# A nanobody against Gemmobacter BioC, swap by swap

The surface this nanobody covers on BioC, a pimeloyl-CoA biosynthesis protein from Gemmobacter, consists of a helix ending in acidic residues and the strands beside it.

Target sequence: MTSTAPACARMVATETNTLLAATFDPAGARRLLDVGCGYGETTAHLAGIGFDVLGIDPSPAAISQARLRHPGLRFAVASAEDLPDDLGRFDGALCVNALHHVAPQAMQPALRRVLARLDPPAPLLVIEPLPEGSFFHAMLPVEDETHIRDLAARAIAGLVDDGDARLVDLLRWDRISLFSGLDAFLDRLVAVDPDRAATLDRNRPAIEAAWSRHAQPTEHGFRLVQPIVGWHLAPPG

Starting nanobody: DVQLQASGGGSVQAGGSLRLSCVASQNISSFNVLGWYRQVPGSQRERVALILLDYIYLAGSVEGRFTISRDNAKNSIYLQMNNLKPEDSAVYYCRASSGRRYWGQGTQVTVSS

Here is the predicted structure of the unmutated complex.
């Protein structure tokens, strides 16, 4: 069953980083919190265009890598649901590809705690992959994220409907990835979550079949597409 | 003030269909959240379906059976309910918000086995 009402999806820039700048610059944001920053790539991008960004992630290993890759930038081991009091307040926050990694029962409390550190109308941008597209389907035999991605979207929608966040805008774009081949794709997936390594040998034939069906050969490698949704939220009013 | 008027309820046997309508007194394109809730006496209202801008939310219990839609020209929100079950019996309320939240009057749906 299609879930679509006849509504035009709002098209945005083809890159996450362009959207981030477009969201935070007009709001006058200067001090940002990057929730679930991982290895710090988004933190580094925002810092490079002039924002004062603090990256947080609950994984000490991820934060160690972020500091090695991006010396001089600010990172801390912390989770959104247990934000240290001494972090202060922020002019904006982002949660890029991170919410669906939070336990379902903790998703809304984490977002509420982040929102509590923002003064209205400071933006919170939650960016999540949709359970669709060639990247998603190529990844399915490695890890099926259909359910957890749906739970993340439901958690955000419920937060808005409960009045704990304002929905300012809802944006959609495609993330395009190019890989030299299946092994490069699998290396990327394991780099994101090392626990995926155990599945690679066990499910190899299904992984190869999904790759062959969904990876689009080009003259520059294999193209995979991941539709992304951006929830532009603000503290309740 | 915004007024929402829900209609289309009624009695139907299990497996049947109903279509609920909700007409707003002002332009529904101005709301960021539109939707339907339902309530059984003695229980809290439960979220059934929402339109959050371009995003559609359906409760797990109705996914695959219910469809929410809007018609901006008619200032109307619809809930198409197919393959109805006795547990879908409730008073259904429409809702709209863009900050302030507005509720319609309920319309009764009764599904008999």

Numbering runs sequentially along each chain, rather than by an antibody scheme. Every structure and change in binding described here is computed, not measured. Each mutant is built on and compared with the baseline, the best design so far.

## Asn32Asp and Ser97Thr

The binder's Asn32, in CDR1, hydrogen-bonds to the backbone of target Leu167, while Ser97, in CDR3, makes no steady contact. The double mutant is predicted to gain affinity and becomes the baseline.

Asp32 packs against target Arg166 and Leu167 and forms a salt bridge with Arg166. Thr97 grazes target Val160 and Asp161, and the pose shifts, bringing binder Val33 against both. The charge pairing is a plausible reason, but neither swap is tested alone.

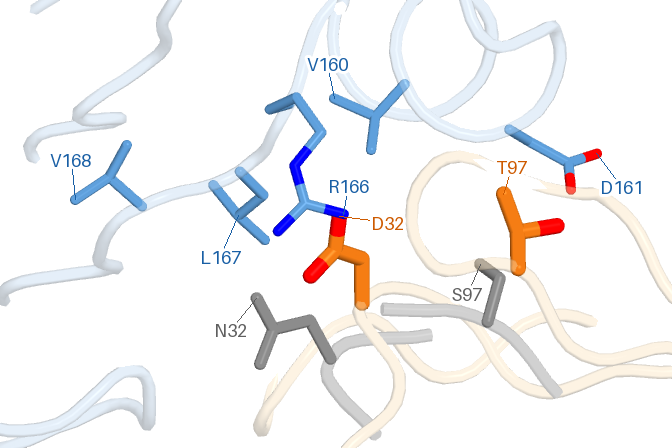
Asn32Asp and Ser97Thr near target Val160, Asp161, Arg166 and Leu167, with old side chains gray, new ones orange and target residues blue. Here and below, any dashes link polar atoms that lie close in one sampled model; some don't hold up in repeat predictions, and the text doesn't count them.

## Leu58Tyr

Leu58, in CDR2, hydrogen-bonds through its backbone to target Arg154. Leu58Tyr is expected to weaken binding.

That bond survives, and binder Arg47 gains contact with target Gly158. However, Asp32 loses its salt bridge and binder Leu52 leaves target Leu167, so the larger ring may disturb how the nanobody sits.

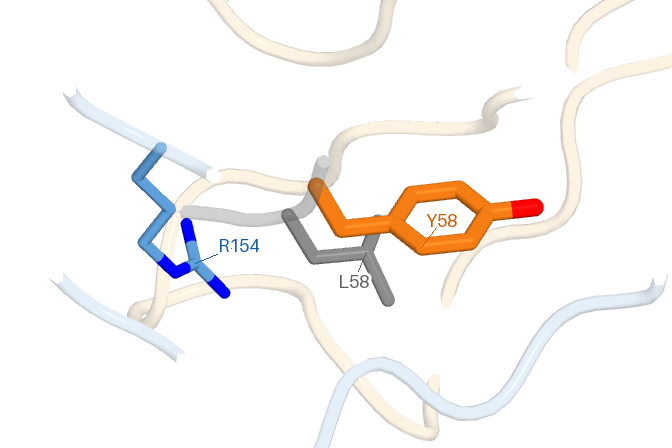
Leu58Tyr beside target Arg154.

## Tyr55Phe

Tyr55, in CDR2, rests against target Ala153, Ala157 and Trp231. By the model's reckoning, the Phe mutant is a weaker binder than the baseline.

Phe55 keeps those partners and adds target Thr4, Ala5, Pro6 and Leu170, yet the Asp32 salt bridge disappears. Removing the hydroxyl may let the ring settle differently, at a cost elsewhere. More contacts need not mean a better design.

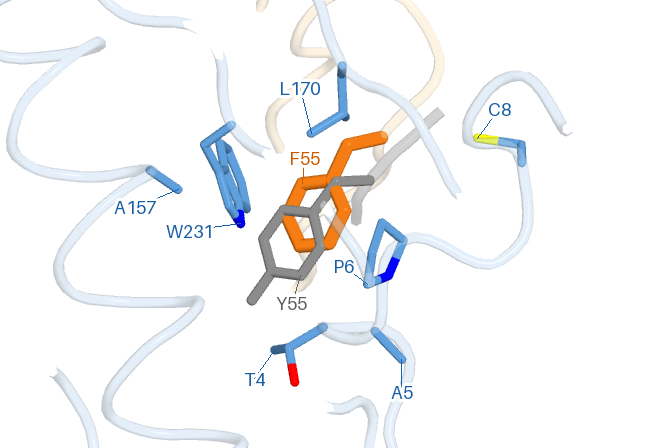
Tyr55Phe among target Thr4, Ala5, Pro6, Ala157, Leu170 and Trp231.

## Tyr55Arg

The same tyrosine, lying on the target's alanines and Trp231, now becomes arginine. Predicted affinity stands far below that of the baseline.

No reliable pose emerges, so there are no new contacts to read. A flexible, charged chain probably suits this largely nonpolar patch poorly.

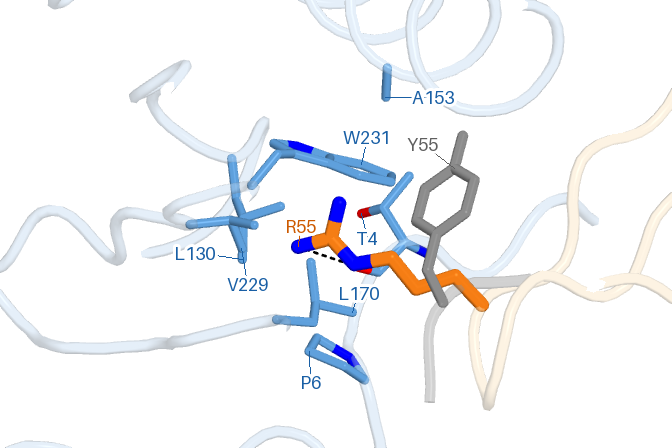
Tyr55Arg with target Ala153, Leu170 and Trp231.

## Tyr55Met

Methionine offers the same patch a nonpolar side chain with no ring. This mutant is predicted to lose much of its affinity.

The model cannot place it with confidence. Hydrophobic character alone seems insufficient, perhaps because a flexible chain lacks the ring's flat packing face.

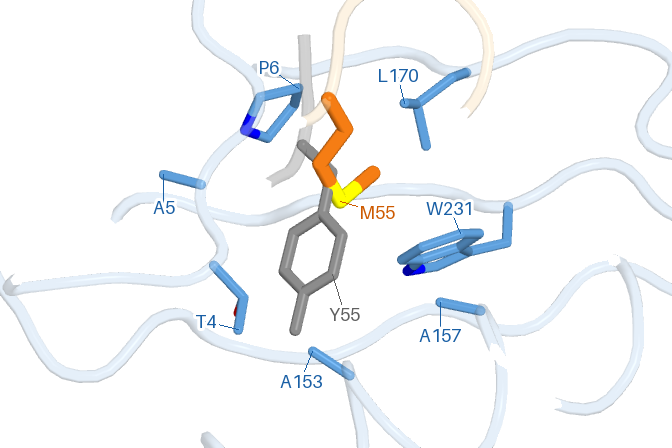
Tyr55Met near target Ala153, Ala157, Leu170 and Trp231.

## Leu50Thr

Leu50, in CDR2, packs against target Asp161. Shortening it to threonine is expected to weaken binding greatly.

The docking becomes uncertain. Leucine may supply the reach and nonpolar bulk needed beside Asp161, which binder Tyr37, Arg47 and Arg95 also engage.

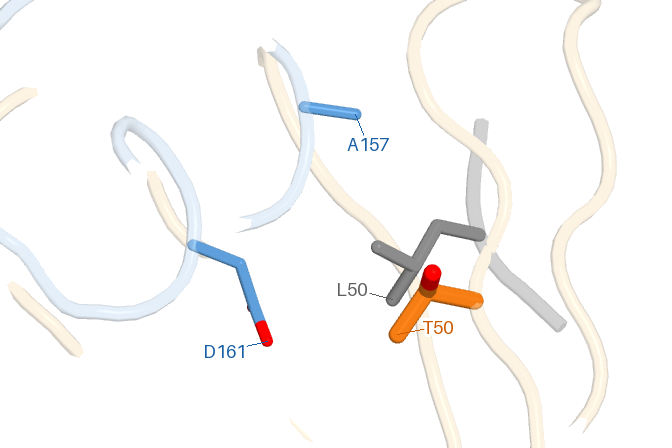
Leu50Thr beside target Ala157 and Asp161.

## Tyr57Ser

Tyr57, in CDR2, lies against target Arg154. The model rates the serine mutant a weaker binder than the baseline.

Ser57 only brushes target Arg154 and Ala157. Binder Leu50 gains packing on Ala157, and Arg95 on Asp161, but these apparently do not make up for losing a broad ring against the arginine.

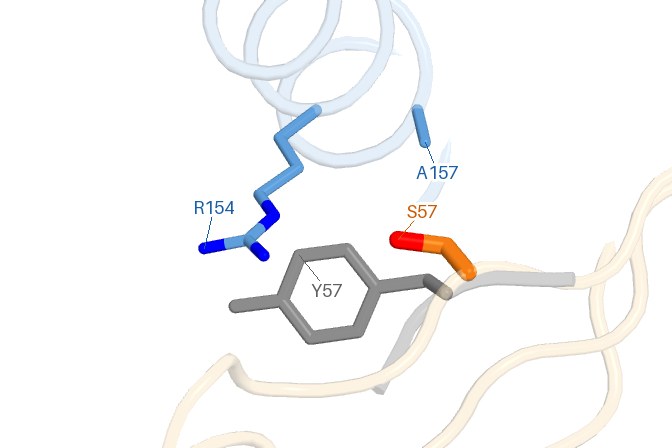
Tyr57Ser with target Arg154 and Ala157.

## Leu52Phe and Thr97Pro

Leu52, in CDR2, nestles among target Ala157, Val160 and Leu167, while Thr97 lightly touches Val160 and Asp161. Computed affinity after the two swaps falls far below the baseline's.

The complex has no dependable arrangement. Phenylalanine could crowd the site, or proline could distort CDR3; the pair cannot tell us which.

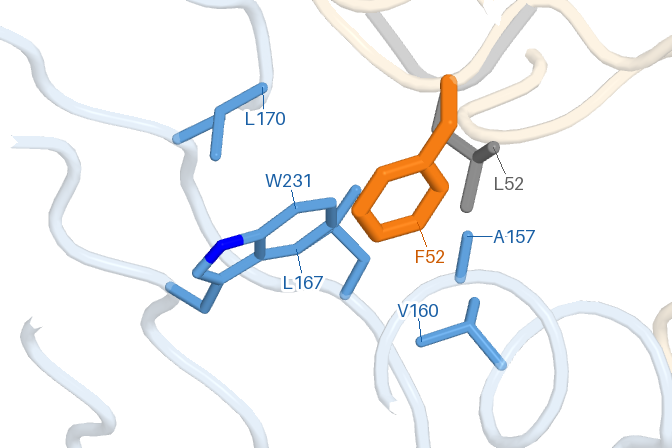
Leu52Phe, laid onto the earlier design's pose, near target Ala157, Val160 and Leu167.

## Tyr57Trp and Gly99Asp

Tyr57 packs on target Arg154, and Gly99, in CDR3, just reaches target Arg166. This mutant is predicted to suffer a large loss of affinity.

Its placement is unresolved. Tryptophan may be too bulky, or the loop may need glycine's flexibility, but neither swap can be singled out.

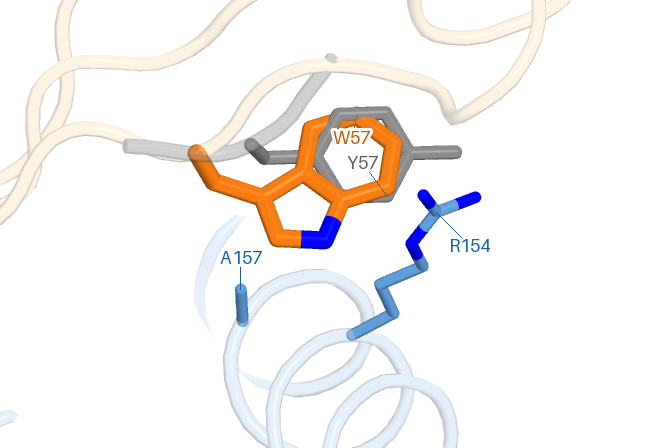
Tyr57Trp beside target Arg154 and Ala157.

## Leu58Lys

Leu58, whose backbone bonds to target Arg154, is next exchanged for lysine. The swap is expected to weaken binding.

The backbone bond again persists, while binder Tyr37 stops packing on target Asp161. A positive charge near Arg154 may be unfavorable, but tyrosine also fared worse here, and the contacts do not explain the preference for leucine.

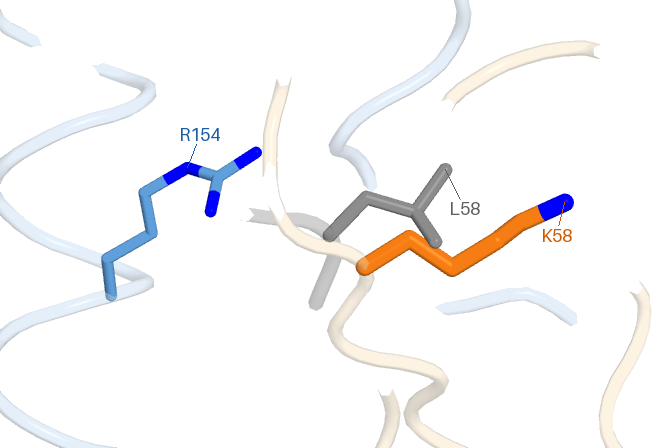
Leu58Lys next to target Arg154.

## Tyr55Ile

Here branched isoleucine replaces the ring that covers target Ala153, Ala157 and Trp231. By the model's reckoning, the mutant is a far weaker binder.

No trustworthy pose is found. With arginine and methionine faring similarly, and phenylalanine losing less, the position appears to need an aromatic ring, preferably tyrosine's.

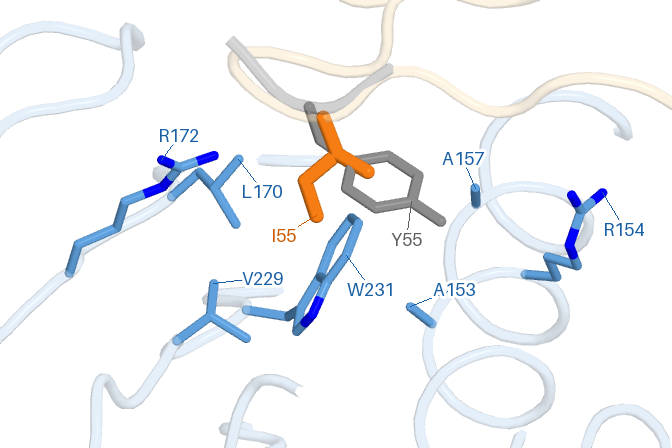
Tyr55Ile, laid onto the earlier design's pose, near target Ala153, Ala157 and Trp231.

## Val33His and Leu50Tyr

Val33, in CDR1, packs on target Val160 and Asp161, and Leu50 also touches Asp161. Predicted affinity after these swaps stands well below the baseline's, by a large margin.

The model settles on no clear binding mode. Two larger rings may overfill the space around Asp161, though their separate effects are unknown from this mutant.

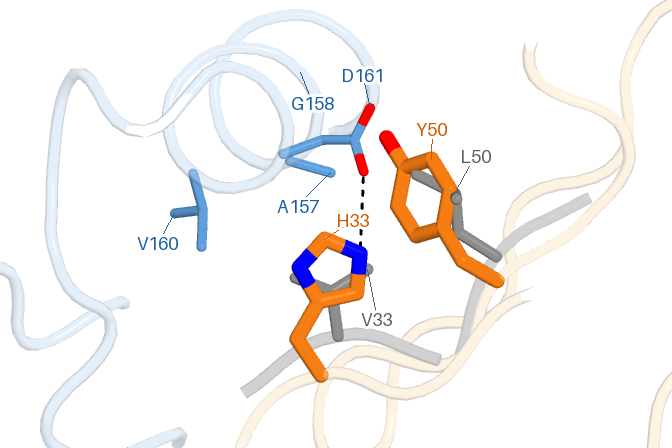
Val33His and Leu50Tyr around target Ala157, Gly158, Val160 and Asp161.

## Leu53Arg

Leu53, in CDR2, touches Leu167 and Asp169 on a target strand. The arginine mutant is predicted to gain a great deal of affinity and becomes the baseline.

Arg53 hydrogen-bonds to the backbone of target Leu167 and Val168 and packs against Leu167 and Leu170. Binder Asp32 gains contact with target Val160, while Tyr37 loses its packing on Asp161. Arginine probably succeeds because its long chain preserves packing while its tip donates hydrogen bonds to backbone carbonyls, which leucine's side chain cannot do. No salt bridge with Asp169 appears.

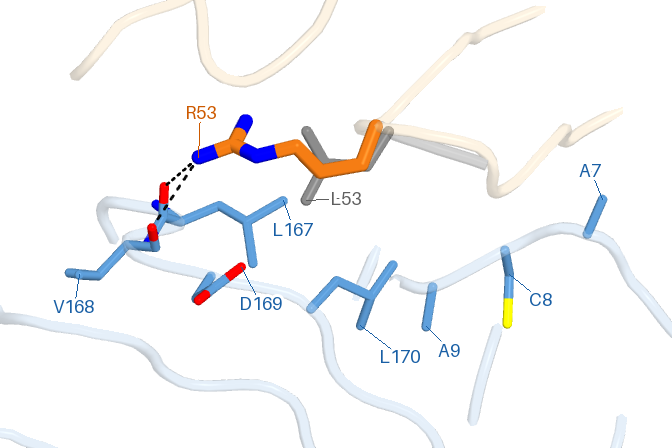
Leu53Arg along target Leu167, Val168, Asp169 and Leu170.

## Val33Ala

Val33 still sits against target Val160 and Asp161. Trimming it to alanine is expected to improve binding, and this swap is carried forward too.

Ala33 packs only on Asp161. The lost contact does not itself explain the gain, but a smaller side chain may let its neighbors seat more closely.

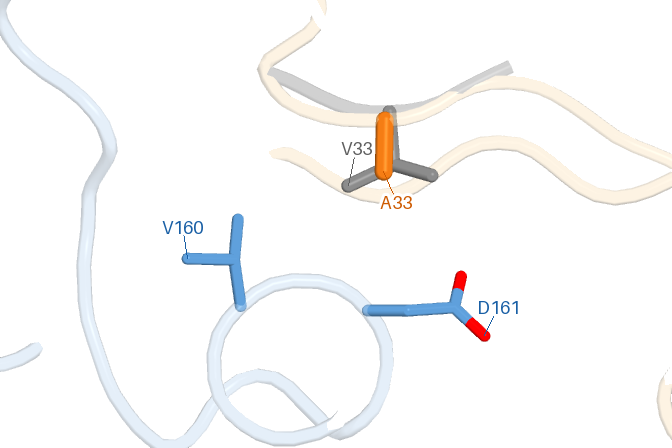
Val33Ala beside target Val160 and Asp161.

## Ala33His

Ala33, resting on target Asp161, now becomes histidine. The model judges this mutant a much weaker binder than the baseline.

His33 packs on target Val160 instead. Binder Tyr37 and Arg101 gain contacts with Asp161, but Asp32 loses its packing on Val160 and Arg166 along with its salt bridge. The ring likely displaces its neighbor, consistent with a tight site that prefers alanine to valine.

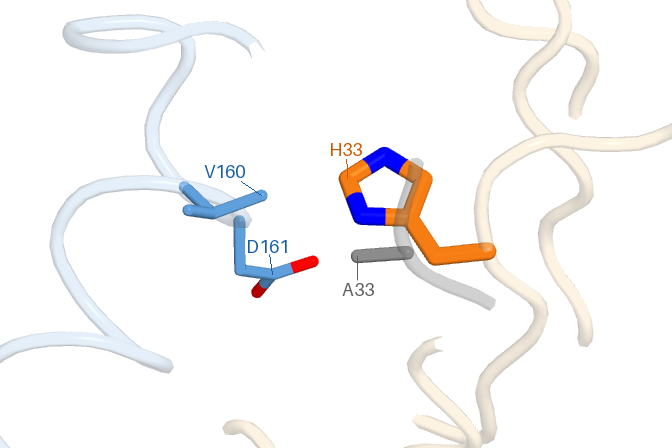
Ala33His with target Val160 and Asp161.

## The resulting design

The best design carries Asn32Asp, Val33Ala, Leu53Arg and Ser97Thr. It is predicted to bind far better than the starting nanobody, with a confidently modelled interface. In it, Thr97 hydrogen-bonds to target Asp161, and Asp32 bonds to the Leu167 backbone as well as pairing with Arg166.

Final sequence: DVQLQASGGGSVQAGGSLRLSCVASQNISSFDALGWYRQVPGSQRERVALILRDYIYLAGSVEGRFTISRDNAKNSIYLQMNNLKPEDSAVYYCRATSGRRYWGQGTQVTVSS

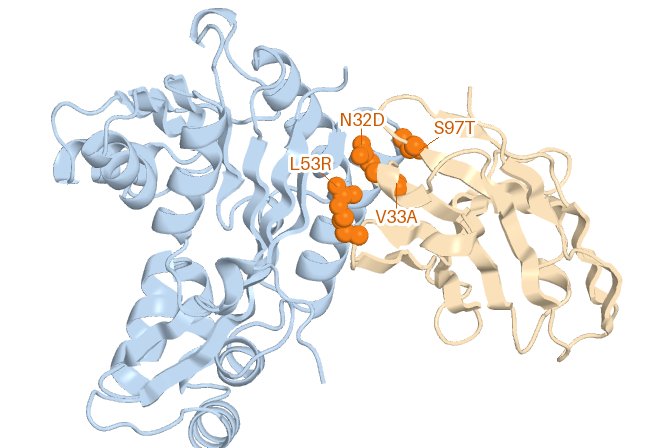
The final complex, with the target pale blue, the binder pale orange and side chains that differ from the start as orange spheres.

## What this target wants from a binder

Along the target strand, the predictions favor arginine at binder position 53, bonding to the backbone of Leu167 and Val168. They also favor a design with Asp32 facing target Arg166 and Thr97 at target Asp161, although those swaps were only introduced together.

At the helix end, target Asp161 is a hub for binder Tyr37, Arg47 and Arg95, with Arg47 and Arg101 reaching Asp162. These binder residues were never varied, so their importance is inferred from contacts. Beside them, the predictions favor a small residue at 33 and leucine at 50.

Along the helix, they favor Tyr55 over target Ala153, Ala157 and Trp231, with Tyr57 and Leu58 at target Arg154, where binder Glu63 adds a salt bridge. Binder Leu52 covers target Ala157, Val160 and Leu167.

The predictions argue against nonaromatic residues at 55, bulk at 33, shrinking 50 or 57, and tyrosine or lysine at 58. Also watch the salt bridge from binder Asp32 to target Arg166, which several poorer mutants lose even when the swap lies elsewhere.